Side-chain substitutions in a minibinder against an HTH merR-type domain-containing protein

The target, an HTH merR-type domain-containing protein, had this sequence: MNISQFSKKHGVSPDTLRFYEELKILVPDRLKNGYRNYQAHHEQQIKSIIALKSIGFSLIEIKHILELSQQPASENCNILSNQLIDEKQALIHQQIQLLEYGKNTLDHLKQYIKENSFIENQHNIEEMIENLYQLSKQAKAQ

The starting design was a 74-residue minibinder: SEELKKELYEYIDDYLDALDDYFDFVADGYDKGDPDDTEEEKLQKDANRQDQLFDNAIDALADLVYFAAYEFPQ

Structure prediction before any mutation:
Amino acid sequence: MNISQFSKKHGVSPDTLRFYEELKILVPDRLKNGYRNYQAHHEQQIKSIIALKSIGFSLIEIKHILELSQQPASENCNILSNQLIDEKQALIHQQIQLLEYGKNTLDHLKQYIKENSFIENQHNIEEMIENLYQLSKQAKAQ
Amino acid sequence: SEELKKELYEYIDDYLDALDDYFDFVADGYDKGDPDDTEEEKLQKDANRQDQLFDNAIDALADLVYFAAYEFPQ
Repeated sequence: MNISQFSKKHGVSPDTLRFYEELKILVPDRLKNGYRNYQAHHEQQIKSIIALKSIGFSLIEIKHILELSQQPASENCNILSNQLIDEKQALIHQQIQLLEYGKNTLDHLKQYIKENSFIENQHNIEEMIENLYQLSKQAKAQ
Repeated sequence: SEELKKELYEYIDDYLDALDDYFDFVADGYDKGDPDDTEEEKLQKDANRQDQLFDNAIDALADLVYFAAYEFPQ
């Protein structure tokens, strides 16, 4: 499968695929004429990259995970993999809390606009500021 | 007032735009870094860009809530 076909099939731009190759995250085979050739194991790799990115893993984290998955199973490999997963779960949890807070804030502001009730709810809005400050402080300390 | 209401909607749009930038980066974005960067420097710059886009969205939310609390009721 050439780069254009692979890009269309998996919804990943050709520039992104060239960047993944440059960083040795996903390296296609080369034909004798020099063209890229993506095969079945490259399809498994791109599916893993897409899945991990969709839940907030960065490319450096994904590269580490893919490198660990290619090593034989061992006590040290399992411990390192679990530590990486646990650390990312904590960060994702904090981001979810902040995003849920943002949605709740928009729902309340929409209600106050509809009811023309900002003055009556000023105390609630001030509490929203304090809660956002505390959540933001926690996220940055981690 | 219609001017303050318009301004409140602009803060809301700024927050939603910052969120869109973050999620677009997570879905299919990356930071190439500089041509002379090592592989490790490029990977770290990409991770830093993702973190900065999330922080930008949270900062925009804080601005929105501050405006709603202290400027809009005036």

The site had two parts. In one, the binder's two helices lay against a largely hydrophobic surface that included target Leu98, Leu99, Leu106, Leu109, Phe118 and Ile129. In the other, the binder's connecting loop and the beginning of its second helix met target Phe19, Leu23 and Leu59, bordered by charged residues.

Every structure and binding effect described here was computed, not measured. Each step was made from, and compared with, the best design so far, called the parent.

1. Leu19→Val/Asp46→Trp/Phe54→Thr ranked lower than the parent. Binder Phe54, in the second helix, had rested on target Gln95, Leu98 and Leu99, while binder Leu19 grazed target Leu99 and binder Asp46 met target Leu59. A small, polar threonine probably covered the leucines poorly, but the variant could not be placed reliably, and no substitution could be singled out.

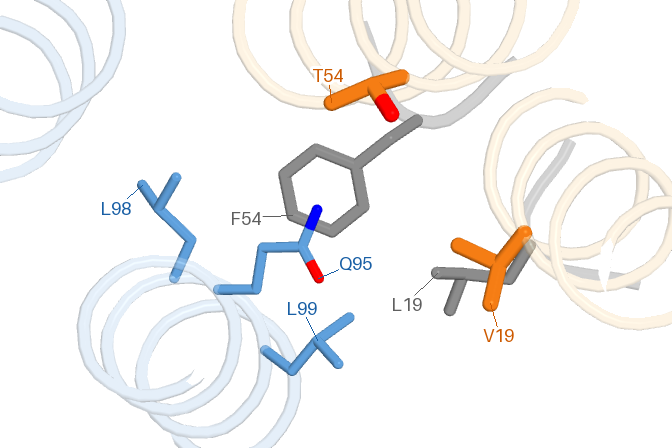
Phe54→Thr/Leu19→Val laid onto the parent's pose near target Gln95, Leu98 and Leu99, with old side chains gray, new ones orange and target residues blue. Here and below, any dashes link polar atoms that lie close in one sampled model; the text follows the consensus of the predictions, so the two can differ.

2. Val26→Leu/Asp31→Asn/Leu43→Glu was predicted to be damaging. The backbone of binder Val26 had hydrogen-bonded to target Lys53, and binder Asp31 had brushed target Phe19. Binder Leu43 had sat among target Leu23, Leu59 and Ile60, where burying a carboxylate would plausibly be costly, although the new arrangement was uncertain.

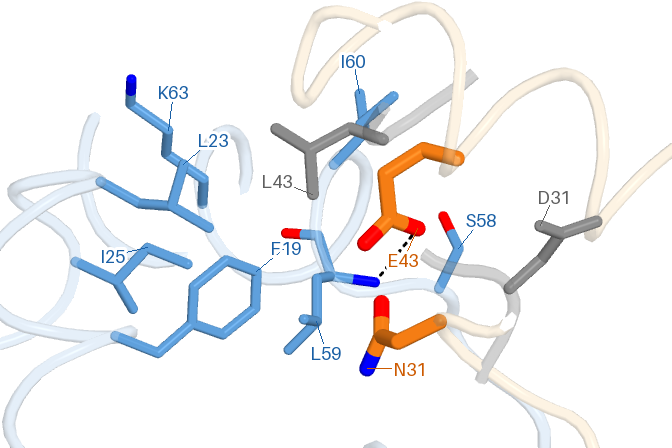
Leu43→Glu/Asp31→Asn with target Phe19, Leu23, Leu59 and Ile60.

3. Ile58→His was predicted to be tolerated, and the parent stayed. In the binder's second helix, isoleucine had touched target Leu98; histidine kept that contact and also reached Leu132 and Ser136. Its greater polarity may have offset its wider reach.

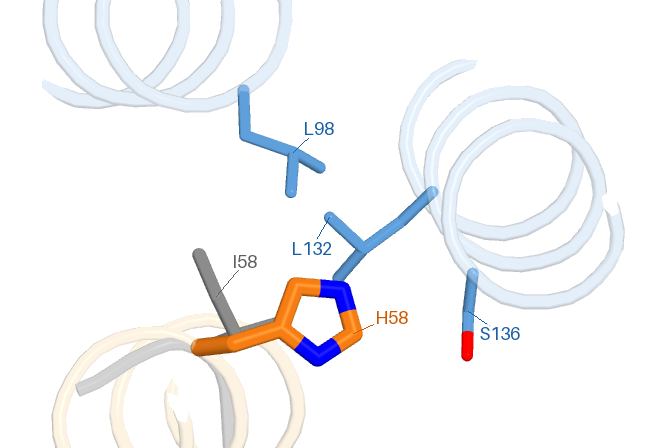
Ile58→His beside target Leu98, Leu132 and Ser136.

4. With Leu43→Lys/Leu61→Ala/Ala68→Gly, the design was expected to be a weaker binder. No dependable structure emerged, but lysine put a charge where binder Leu43 had met hydrophobic side chains. The other substitutions trimmed binder Leu61, which had lain on target Gly102, Thr105 and Leu132, and binder Ala68, which had met target Leu109 and Phe118. Lost packing or a helix loosened by glycine could have contributed.

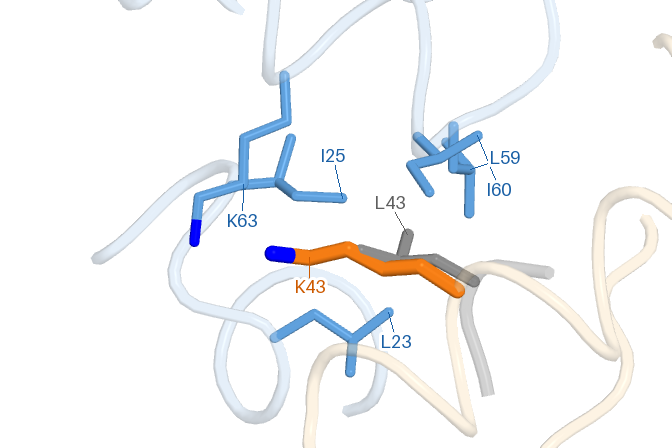
Leu43→Lys among target Leu23, Leu59, Ile60 and Lys63.

5. Tyr9→Arg/Ile58→Leu/Ala68→Tyr ranked lower. Binder Tyr9 had leaned on target Ile113, and binder Ile58 on target Leu98. The space around binder Ala68, by target Leu109 and Phe118, may have been too tight for tyrosine, though the variant's contacts remained unresolved.

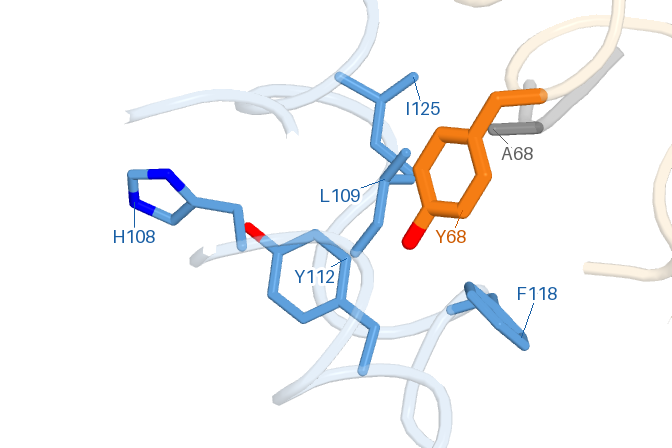
Ala68→Tyr near target Leu109, Tyr112, Phe118 and Ile125.

6. Asp28→Asn ranked about level with the parent and was not kept. This binder loop residue had only skimmed target Val12, Ser13 and Thr16. The asparagine's placement was uncertain, but the result suggested that the charge mattered little.

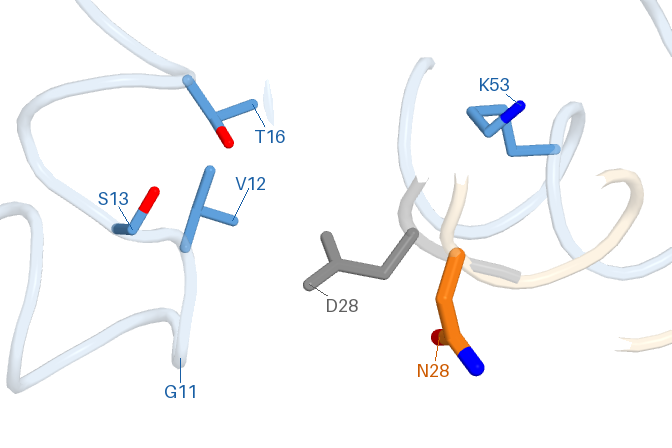
Asp28→Asn with target Val12, Ser13, Thr16 and Lys53.

7. Asp46→Leu was predicted to be tolerated, without displacing the parent. The binder's aspartate had lain against target Leu59, seemingly a natural partner for another leucine. With no trustworthy model of the variant, the contacts did not explain the lack of gain.

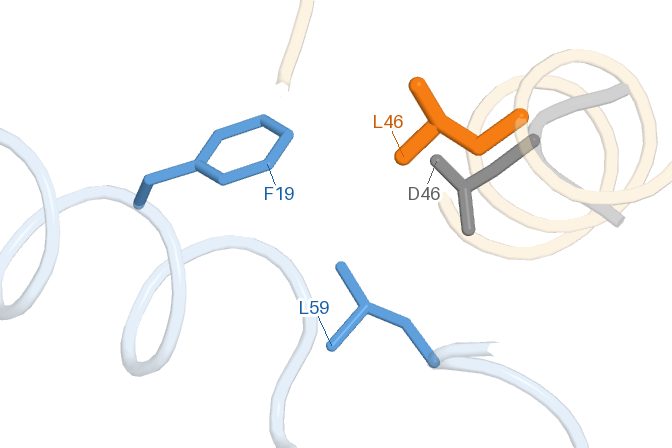
Asp46→Leu beside target Phe19 and Leu59.

8. Leu16→Phe/Asp59→Phe/Ala69→Leu was expected to give a weaker binder. Binder Leu16 and Asp59 had made only glancing contact with target Leu106 and Lys140, respectively, while binder Ala69 sat against target Ile125. Every substitution added bulk, so crowding was possible, but there was no reliable structure to confirm it.

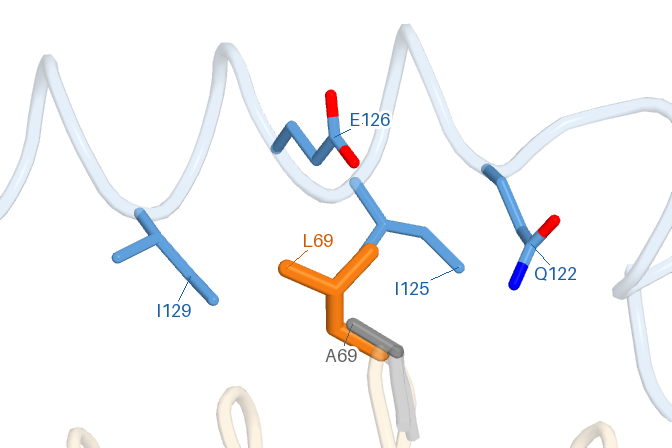
Ala69→Leu near target Gln122, Ile125, Glu126 and Ile129.

9. After Glu39→Lys, the ranking hardly moved, and glutamate was retained. Binder Glu39 had touched target Leu23 and formed salt bridges with target Lys24 and Lys63. The new geometry was unclear, but tolerance of a charge reversal suggested that those bridges contributed little, as is common near solvent.

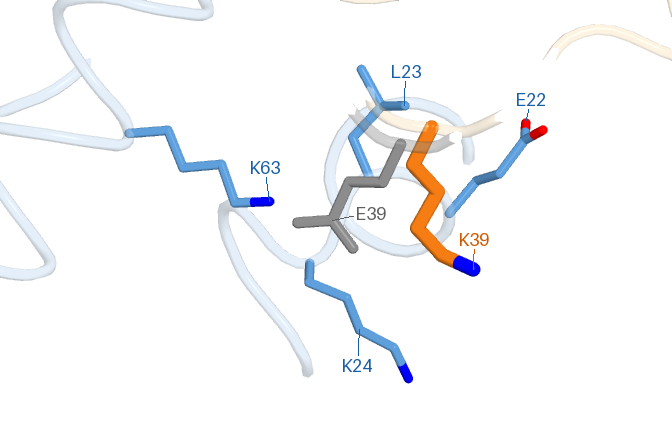
Glu39→Lys with target Glu22, Leu23, Lys24 and Lys63.

10. Tyr30→Ile/Asp46→Phe/Phe54→Asp was predicted to be damaging. Binder Tyr30 had covered target Asp15, Thr16 and Phe19, and its ring was lost just as another replaced the aspartate facing target Leu59. Binder position 54 now offered a charge to target Leu98 and Leu99. As in step 1, losing Phe54 was a reasonable suspect, unproven in a combined variant with no settled placement.

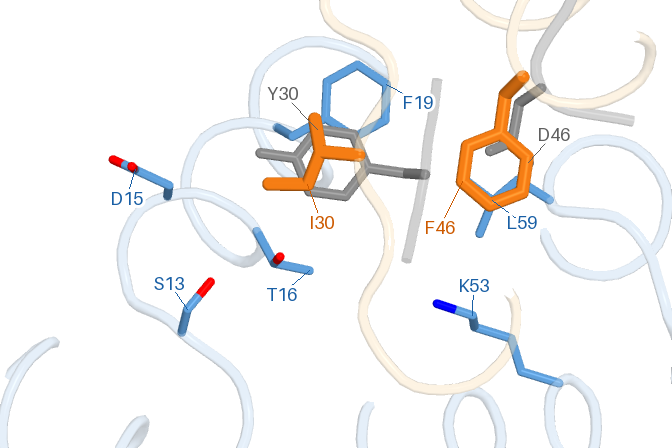
Tyr30→Ile/Asp46→Phe near target Asp15, Thr16, Phe19 and Leu59.

11. Phe72→Met ranked far higher and became the parent. In the binder's C-terminal tail, both side chains rested on target Phe118. Elsewhere, binder Leu61 gained target Tyr101, binder Ala68 gained target Ile125, and binder Tyr70 exchanged packing against target Ile129 for a hydrogen bond to target Glu126. Flexible methionine may have let the helix end settle better than a rigid ring did, though the local contact alone did not explain so large an effect.

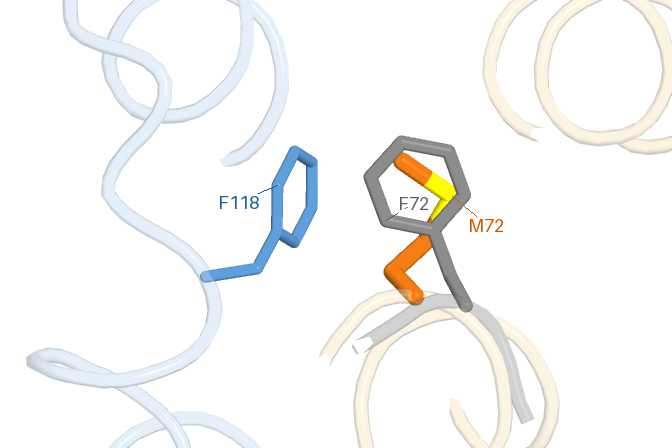
Phe72→Met beside target Phe118.

12. With Val65→Leu, the design was expected to be a stronger binder, and it was carried forward. In the parent's second helix, valine had touched target Ile129; leucine also reached target Thr105, Ile125 and Met128. Binder Lys42 gained packing against target Glu22, while binder Leu61 lost target Tyr101. The longer side chain probably filled this mostly hydrophobic space better, and leucine also suits helices better than valine.

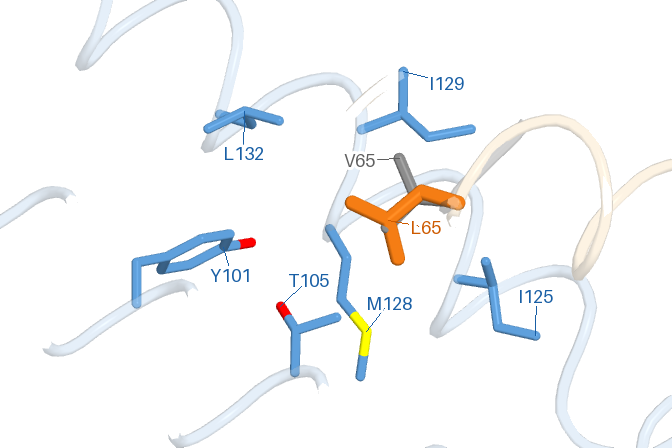
Val65→Leu among target Thr105, Ile125, Met128 and Ile129.

13. Lys5→Leu/Asp31→Phe/Ala62→Phe was predicted to be advantageous, and all three entered the parent. Binder Ala62 had scarcely reached target Leu132, whereas phenylalanine lay against Ile129, Leu132 and Tyr133. Binder Leu5 firmed up a marginal contact with target Ile113, binder Tyr66 gained target Ile129, and binder position 31 still only grazed target Phe19. The added hydrophobic packing was a likely explanation, but the credit belonged to the set.

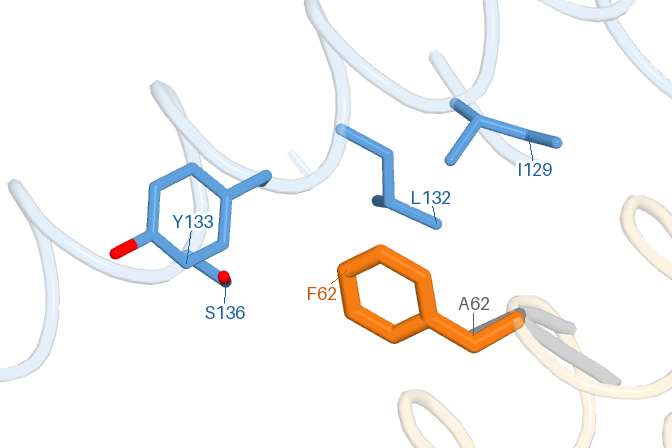
Ala62→Phe with target Ile129, Leu132, Tyr133 and Ser136.

14. Leu5→Tyr ranked about the same, so leucine stayed. Near the start of the binder's first helix, tyrosine kept target Ile113, added Phe118 and hydrogen-bonded to Asn116. These extra contacts brought no clear benefit, perhaps because the hydrogen bond merely replaced bonds to water.

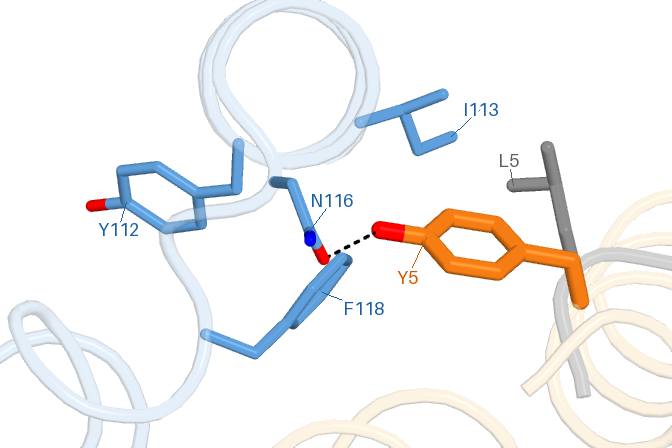
Leu5→Tyr near target Ile113, Asn116 and Phe118.

15. Leu64→Arg was expected to make a far weaker binder. In the second helix, binder Leu64 had pressed against target Leu109. Arginine found no lasting partner, and binder Pro73 lost target Gln122. A long, charged side chain probably could not settle on this hydrophobic surface.

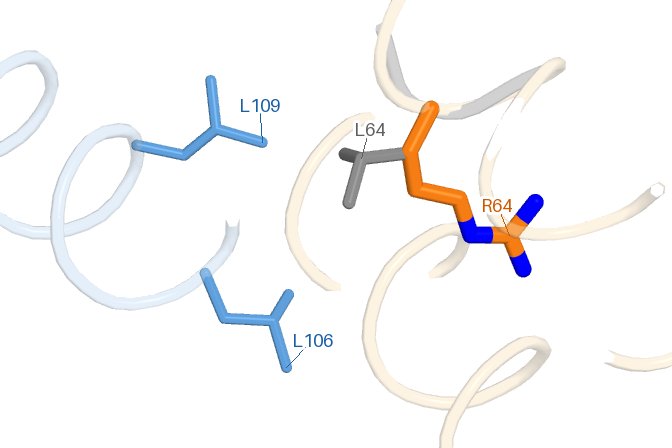
Leu64→Arg beside target Leu106 and Leu109.

16. Phe31→Pro ranked lower than the parent. Proline sat more firmly on target Phe19 than phenylalanine had, but the surrounding contacts shifted. Backbone hydrogen bonding to target Lys53 passed from binder Phe25 and Gly29 to Val26, binder Lys42 replaced Lys32 against target Phe19, and binder Asp28 gained a hydrogen bond to target Thr16. Proline's restricted backbone may have forced a less favorable loop shape.

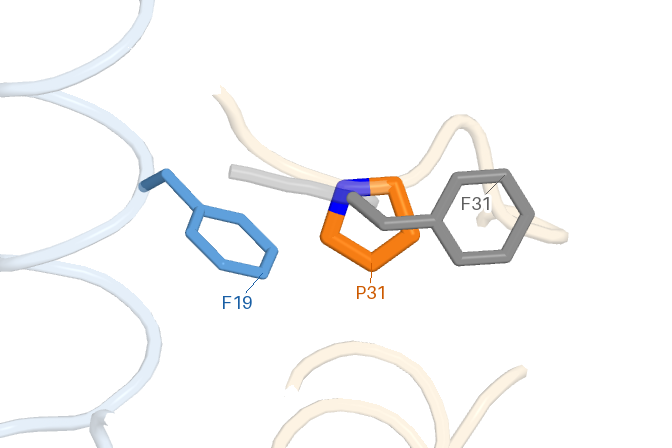
Phe31→Pro beside target Phe19.

The best design came from step 13, carried Lys5→Leu/Asp31→Phe/Ala62→Phe/Val65→Leu/Phe72→Met, and ranked far higher than the start, with a confidently predicted interface: SEELLKELYEYIDDYLDALDDYFDFVADGYFKGDPDDTEEEKLQKDANRQDQLFDNAIDALFDLLYFAAYEMPQ

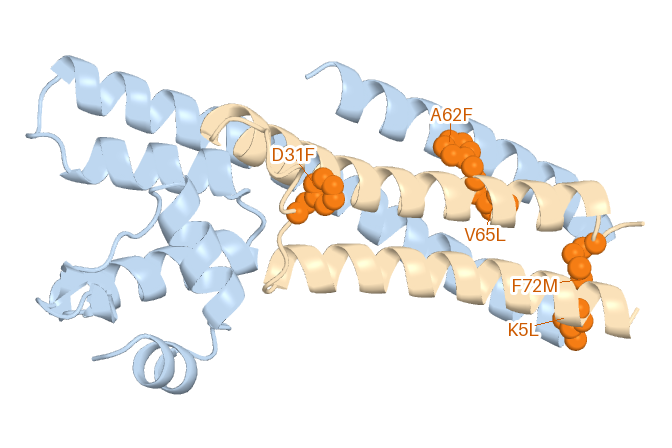
The whole final complex, with the target pale blue, the binder pale orange and side chains that differ from the start as orange spheres.

The predictions favored well-fitted hydrophobic side chains toward the binder's C-terminus. The clearest evidence, from single substitutions, supported flexible Met72 against target Phe118, Leu65 against target Met128 and Ile129, and Leu64 against target Leu109. Binder Phe62 and Leu5 were favored as part of a set with Phe31. Combined variants suggested, less firmly, keeping the binder's aromatic Tyr30 and Phe54, aliphatic Leu43 and Leu61, and small Ala68 and Ala69.

The predictions disfavored arginine at binder position 64, proline at 31 and, tentatively, charge at 43 or 54. Binder positions 28, 39, 46 and 58 each accepted a change of chemistry without gain. Extra contacts alone were not enough: what the predictions favored was nonpolar packing that fitted the target's helices and left the binder's loop undisturbed.